# Nanobody edits against the H/ACA RNA-protein complex protein Gar1

Target, Gar1 from a Thermoproteota archaeon: MRPIGVVEKVTNSRNFLVRYRGPVEYDPKDLKVVDEELRVVGVVRDVIGPVDAPFFLVKVTIPIDEARSYVGRRLYLLEPPSLLARKLRNSG

Starting nanobody, numbered sequentially along its chain: QVQLVESGGGLVQAEGSLRLSCLVSGDISGYNGMGWYRQAPGKQREFVANIGRLGSTNYADSVRGRFTISKDNSKKTLYLQMGSLQPEDTAVYYCRLDSSPAYWGQGTQVTVSS

Predicted complex (target, then binder):
């Protein structure tokens, strides 16, 4: 599992905003997001915000009331080892 | 090194439309996307819309369905099409490039009269 940071907010459009400390130098799109118990809670849709302190924008896949209890908790990518080979070549 | 110049603001009546533009110039390397923010008098600057690094479009709840963000990479221009404008949309609108550090435009005034 690769950590993607701490849930700062759940948006009304059913996304986790997961604050990461540092740049995201790989393409995380469509990767499954899990909690520390390996429960799937979402799927990565995008990376937004400042390069050195971005958010992972994660589409919530569990009930929204349950998702809101994740604020302050750490989330992880399910498939971490080969992600380094998926470096971003095109940011535009 | 990077400059952002907003245009397209002005005075418009309620239910009217405006299209804002943000021209990006300079050398851009490493950014997570671009977006629009606004600040009304006496209020904190608030998020309006963005396009993320991987192409997602995201909107504040207050503008969803009325505003459309888009970009034209060949013209290095970010757009905000604003429809069904209301007096509470009155603000200075800022373009932001999500780089390190972030770059901001100087803003364009939008005034919606009742």
């Amino acid at each position: 599992m690769r950590p993607i940071g701490v849930v700062e907010k759940v948006t009304n459009s059913r996304n986790f905003l997961v604050r990461y400390r540092g740049p995201v130098e790989y393409d995380p799109k469509d990767l499954k997001v899990v909690d520390e118990e390996l429960r799937v809670v979402g799927v990565v849709r995008d990376v937004i915000g400042p390069v050195d302190a971005p958010f992972f924008l994660v589409k919530v896949t569990i009930p929204i009331d349950e998702a809101r209890s994740y604020v302050g908790r750490r989330l992880y990518l399910l498939e971490p080892p080969s992600l380094l080979a998926r470096k971003l070549r095109n940011s535009g | 090194q990077v400059q952002l110049v907003e245009s397209g603001g002005g005075l418009v009546q309620a239910e009217g439309s405006l299209r804002l533009s943000c021209l990006v110039s300079g050398d851009i390397s490493g950014y997570n996307g671009m977006g629009w923010y606004r600040q009304a008098p006496g209020k904190q600057r608030e998020f309006v819309a963005n396009i993320g690094r991987l192409g997602s479009t995201n909107y504040a709840d207050s503008v969803r369905g009325r505003f459309t963000i888009s970009k034209d990479n060949s013209k290095k221009t970010l757009y905000l099409q604003m429809g069904s404008l209301q007096p509470e949309d009155t603000a200075v609108y800022y373009c932001r490039l999500d780089s390190s550090p972030a770059y901001w435009g100087q803003g364009t005034q939008v005034t919606v009269s009742s």

All structures and effects below came from computed models of the interface, with nothing measured.

## CDR2 and the target strand around D46

The first design edited the starting nanobody, the initial reference, with L54->D in CDR2. The leucine packed against target P28, K29 and D46, and its backbone hydrogen-bonded to D46. The design ranked far lower and could not be docked reliably. Aspartate probably both lost the nonpolar packing and repelled target D46.

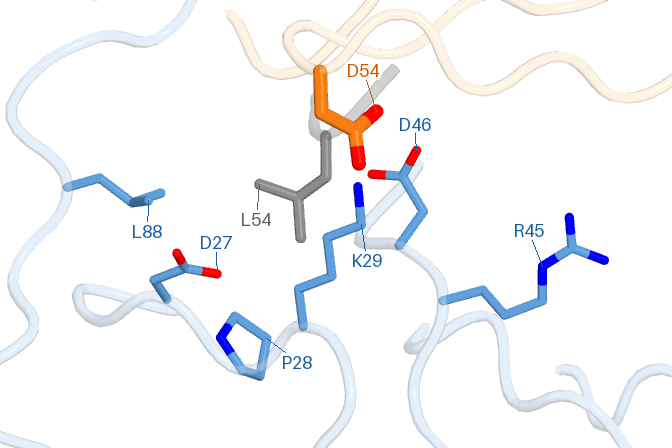
L54->D overlaid on the reference pose near target P28, K29 and D46, with the old side chain gray, the new one orange and target residues blue. Throughout, dashed lines are the polar contacts of just the one model drawn; the text goes by what most predictions agree on, which may be fewer bonds.

G52->D replaced a CDR2 glycine that just grazed target D46, V47 and I48. The calculation strongly disfavored it, again without settling on a binding mode. There may be little room for a side chain against this strand, particularly an acidic one near D46.

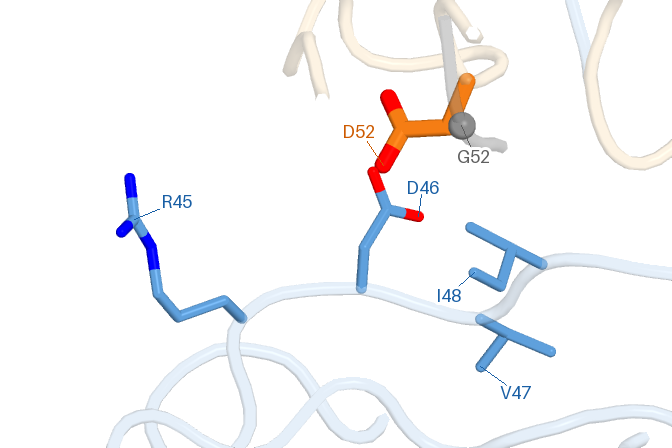
G52->D overlaid on the reference pose beside target D46, V47 and I48.

## CDR1, its neighbors and the target's V47 to V51 stretch

G30->I added bulk in CDR1, where the glycine only brushed target V51. It was predicted to be tolerated, with no real change in rank. Isoleucine touched V51 just as faintly, suggesting a peripheral position with space to spare.

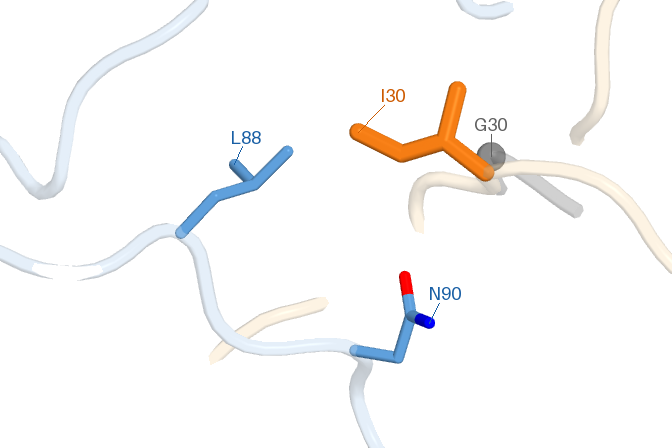
G30->I with target L88 and N90.

Y31->W + N50->T + S99->D spanned all three CDRs. The old residues had only marginal contact, with target V51, I48 and P50/V51 respectively. This design scored far below the reference. Binder W31 and D99 stayed marginal and T50 lost touch, while binder N32 stopped packing on target V51 and framework D61 let go of target N12. No single edit could be blamed.

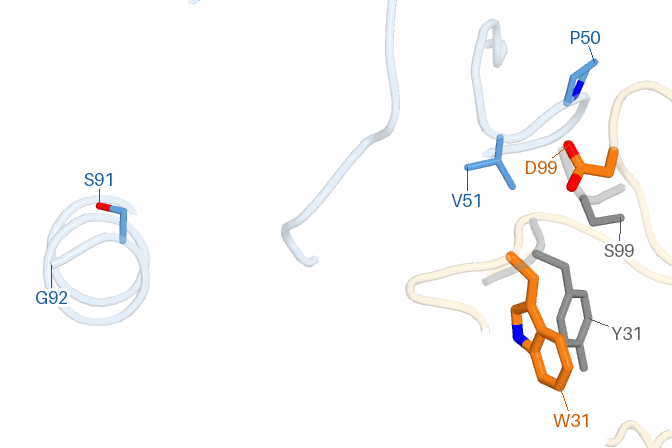
S99->D and Y31->W with target P50, V51, S91 and G92.

Y31->I tested that lightly touching tyrosine alone, and it too ranked far lower. Isoleucine still skimmed target V51, but binder R53 lost its packing on target V47, and binder D61 its contact with target N12. The direct contacts did not explain so large a drop; the tyrosine may help shape the loops.

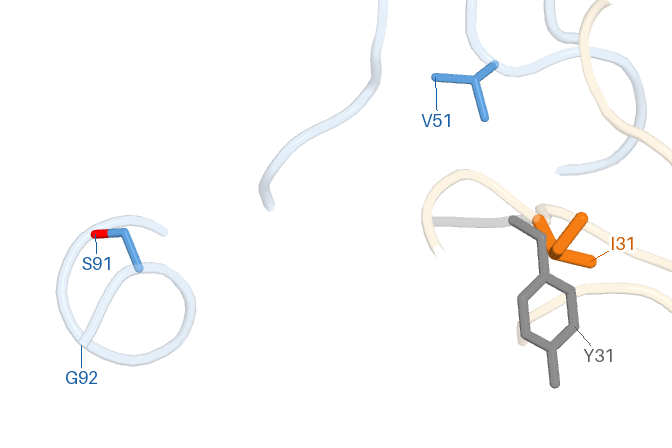
Y31->I with target V51, S91 and G92.

R53->H altered a CDR2 arginine that packed on target V47 and hydrogen-bonded to the backbone of target V24, while its own backbone bonded to D46 and V47. The edit was predicted to be very damaging. Histidine kept the bonds made by its backbone but lost the other contacts, and binder N32 also came off V47. The ring likely lacked arginine's reach.

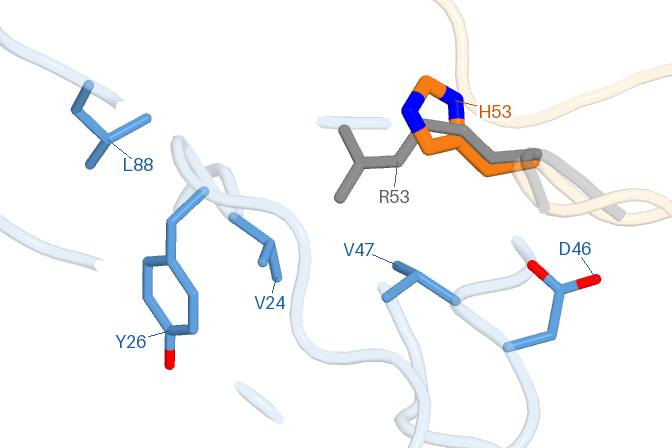
R53->H with target V24, D46 and V47.

N32->G removed a CDR1 side chain that lay against target V47, I48, G49 and V51 and hydrogen-bonded to the backbone of G49 and P50. The design scored far below the reference, with no dependable placement on the target. Glycine presumably left a gap and loosened the loop.

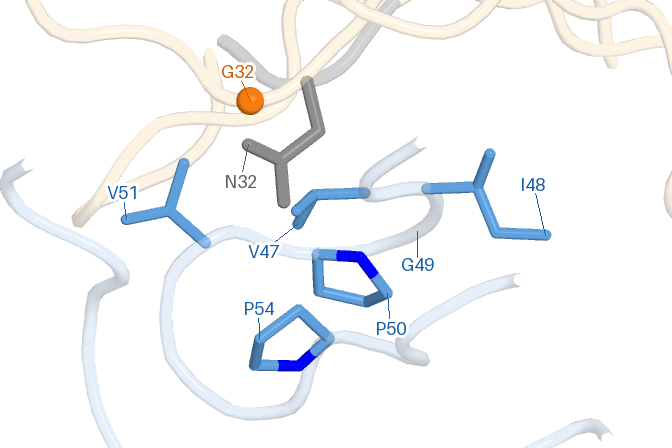
N32->G with target V47 through V51.

## CDR2 and the target's D27 to K29 loop

L54->Y returned to the leucine resting on target P28, K29 and D46. This design ranked higher and became the reference. Tyrosine kept those contacts and added packing and a hydrogen bond with target D27, although binder D61 no longer packed on target N12. The ring probably preserved the nonpolar surface while bringing a hydroxyl within reach of D27.

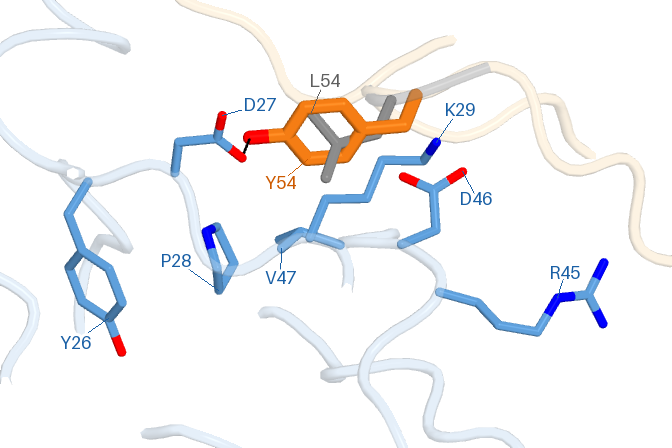
L54->Y with target D27, P28, K29 and D46.

N50->R + Y54->K + A102->D replaced that tyrosine, an asparagine grazing target I48 and G49, and a CDR3 alanine with no steady contact. The calculation disfavored the combination. The nanobody docked differently, with K54 against target E37, R50 beside the like-charged target R39, and D102 still out of contact. Losing the ring or adding charge could each have unsettled the earlier pose.

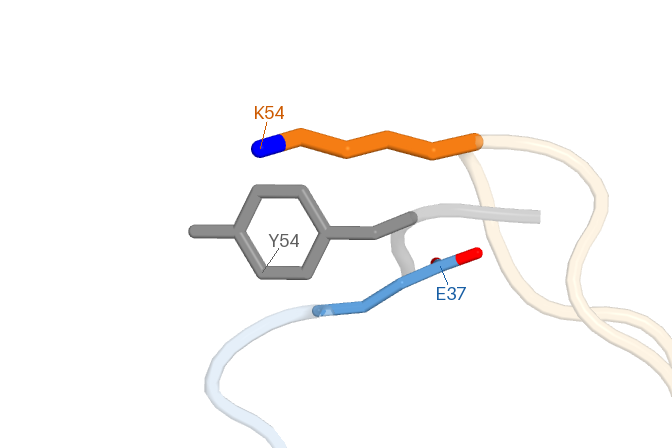
Y54->K beside target E37, with the old binder overlaid on the new pose.

## Around the target's G49 to D52 loop

R96->L changed a CDR3 arginine in faint contact with target G49 and P50. It scored below the reference. Leucine made no lasting contact, and binder N32 lost its packing on target V51. In this pose, leucine may simply have fallen short of the target.

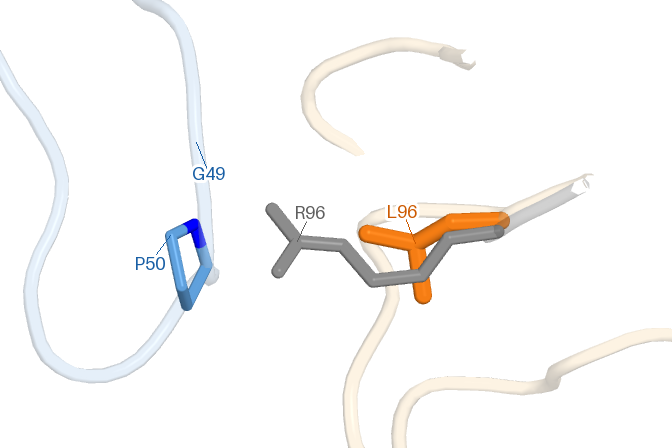
R96->L with target G49 and P50.

N50->V swapped the CDR2 asparagine skimming target I48 and G49, and the design ranked lower. Valine lost touch with the target, though binder N32 gained a hydrogen bond to the backbone of target P50. Asparagine may suit this exposed stretch of backbone better than a branched, nonpolar side chain.

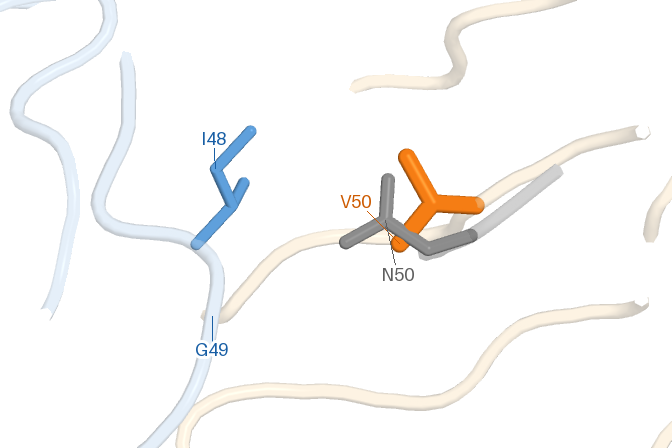
N50->V with target I48 and G49.

S100->Y enlarged a CDR3 serine that packed on target V51 and hydrogen-bonded to target D52. It scored level with the reference and was not kept. Tyrosine packed on both residues without the hydrogen bond, plausibly an even trade.

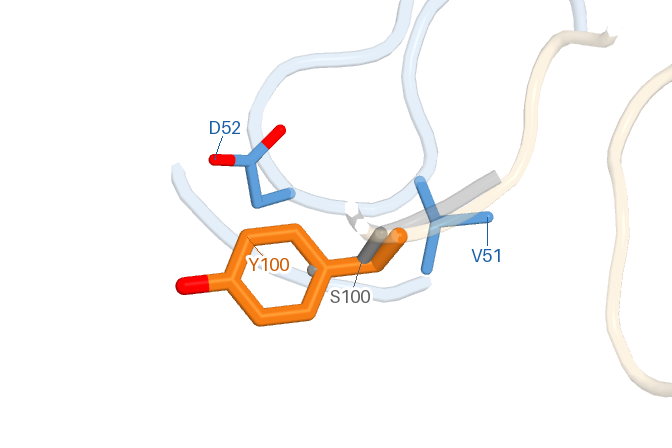
S100->Y with target V51 and D52.

## The CDR2 turn over target D46

G30->R + Y54->E + S56->H altered the peripheral glycine near target V51, the tyrosine on target D27 to K29, and a serine that bonded to target D46 through both backbone and side chain. The set was predicted to be very damaging and yielded no reliable complex. An acid at binder position 54 echoed L54->D, but losing the serine could have mattered as much.

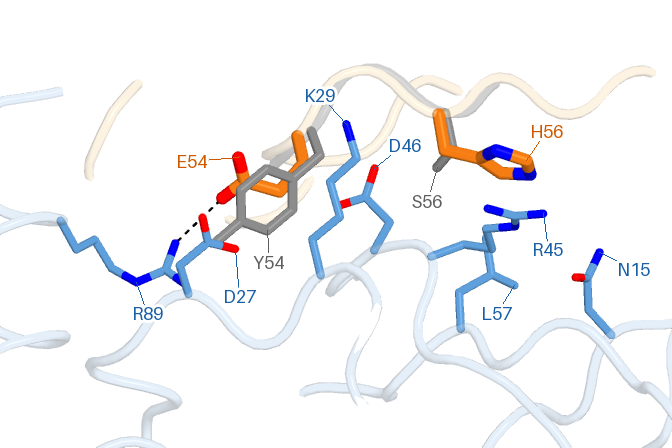
Y54->E and S56->H with target D27, K29, R45 and D46.

R53->F + G55->N + S99->L replaced the arginine reaching target V24 and V47, a glycine whose backbone bonded to target D46, and a serine brushing target V51. The design ranked far lower. Binder F53 and N55 kept their backbone bonds to D46, and L99 stayed marginal. However, F53 traded V24 and V47 for target R89, and binder Y54 slipped off target D27 and P28. As with histidine, a ring seemed a poor substitute for R53, though the edit was not isolated.

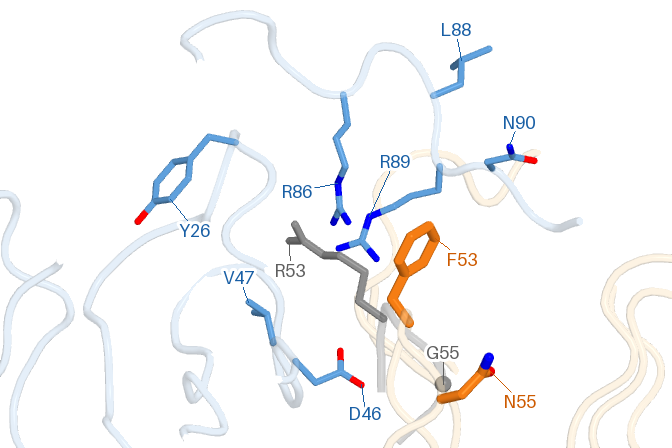
R53->F and G55->N with target D46, V47 and R89.

## Target I48, V51 and F55, and the C-terminal tail

N58->Y + R96->I + D98->V edited a CDR2 asparagine barely reaching target I48 and L57, the arginine near target G49 and P50, and a CDR3 aspartate packed on G49. The calculation strongly favored this design, which became the reference.

The pose shifted: binder Y58 packed on target I48, G49 and F55, while I96 and V98 both packed on target V51. Framework Y37 gained a hydrogen bond to the V51 backbone. Binder N32 left G49 and V51 to bond with the backbone of target V24 and Y26, and binder R53 gave up its bond to V24. Better coverage of a hydrophobic patch likely explained the gain. Since R96->L alone had ranked lower, the edits may have depended on one another.

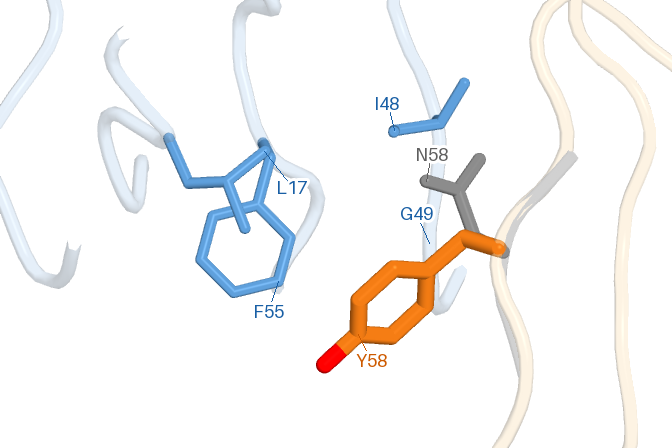
N58->Y with target L17, I48, G49 and F55, with the old binder overlaid on the new pose.

D27->L + G30->I + N32->M reworked CDR1. Binder D27 and G30 had only grazed target G92 and L88 respectively, while N32 packed on L88 and bonded to the V24 and Y26 backbone. The ranking was essentially unchanged, so the reference stayed. Binder L27 bonded to target S91, I30 lay along target R86 to R89, and M32 packed on target D27, P28, V47 and L88. Binder S29 and Y103 also engaged the tail, while S100 stopped packing on target E25. The gains may only have offset the lost asparagine bonds.

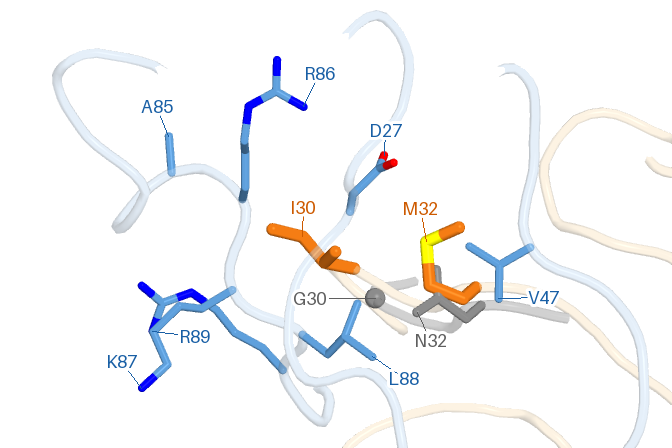
N32->M and G30->I with target D27, V47 and R86 through R89.

Y58->V shrank the tyrosine lying across target I48, G49 and F55. It scored below the reference. Valine reached only I48, suggesting that the ring's breadth contributed in the shifted pose.

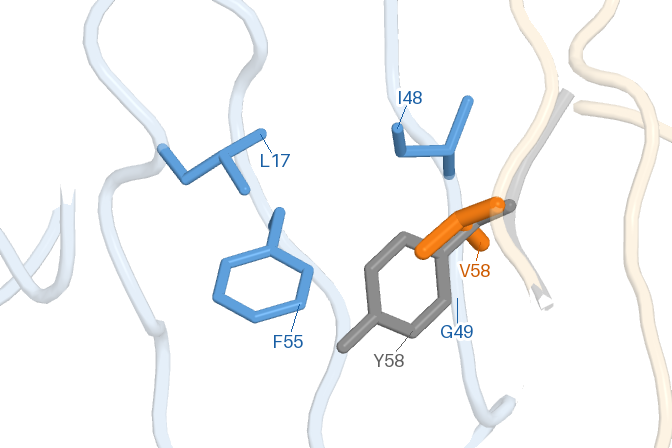
Y58->V with target L17, I48, G49 and F55.

## The interface as a whole

The best design carried L54->Y + N58->Y + R96->I + D98->V. It ranked far higher than the start, with a confidently modelled interface.

Its sequence: QVQLVESGGGLVQAEGSLRLSCLVSGDISGYNGMGWYRQAPGKQREFVANIGRYGSTYYADSVRGRFTISKDNSKKTLYLQMGSLQPEDTAVYYCILVSSPAYWGQGTQVTVSS

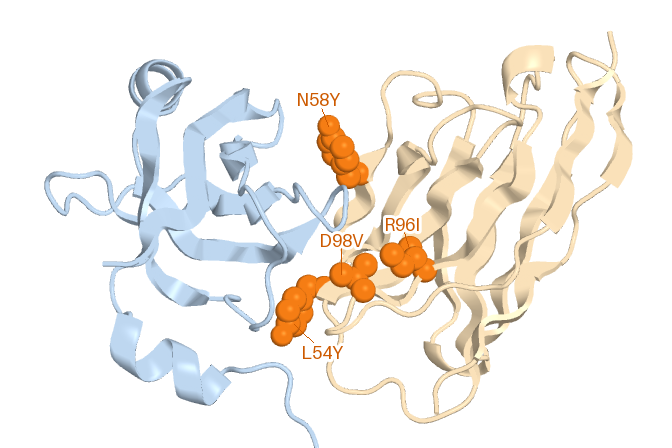
The final complex, with the target pale blue, the binder pale orange and side chains differing from the start as orange spheres.

The predictions favor a CDR2 turn, binder R53 to S56, that presents its backbone to target D46, with the S56 hydroxyl adding a bond. They favor tyrosine at binder 54 for target D27 and K29, and a broad ring at binder 58 for target I48, G49 and F55. Branched hydrophobic residues at binder 96 and 98 suit target V51, at least alongside Y58. Binder N32 and N50 supply amides for exposed target backbone, while framework Y37 and F47 meet target G49 to V51.

The calculations argue against acids at binder 52 or 54, a ring replacing R53, glycine at 32, and swapping out Y31 or N50. Added bulk at binder 30 or 100, and more contact with the target's tail, brought no predicted advantage.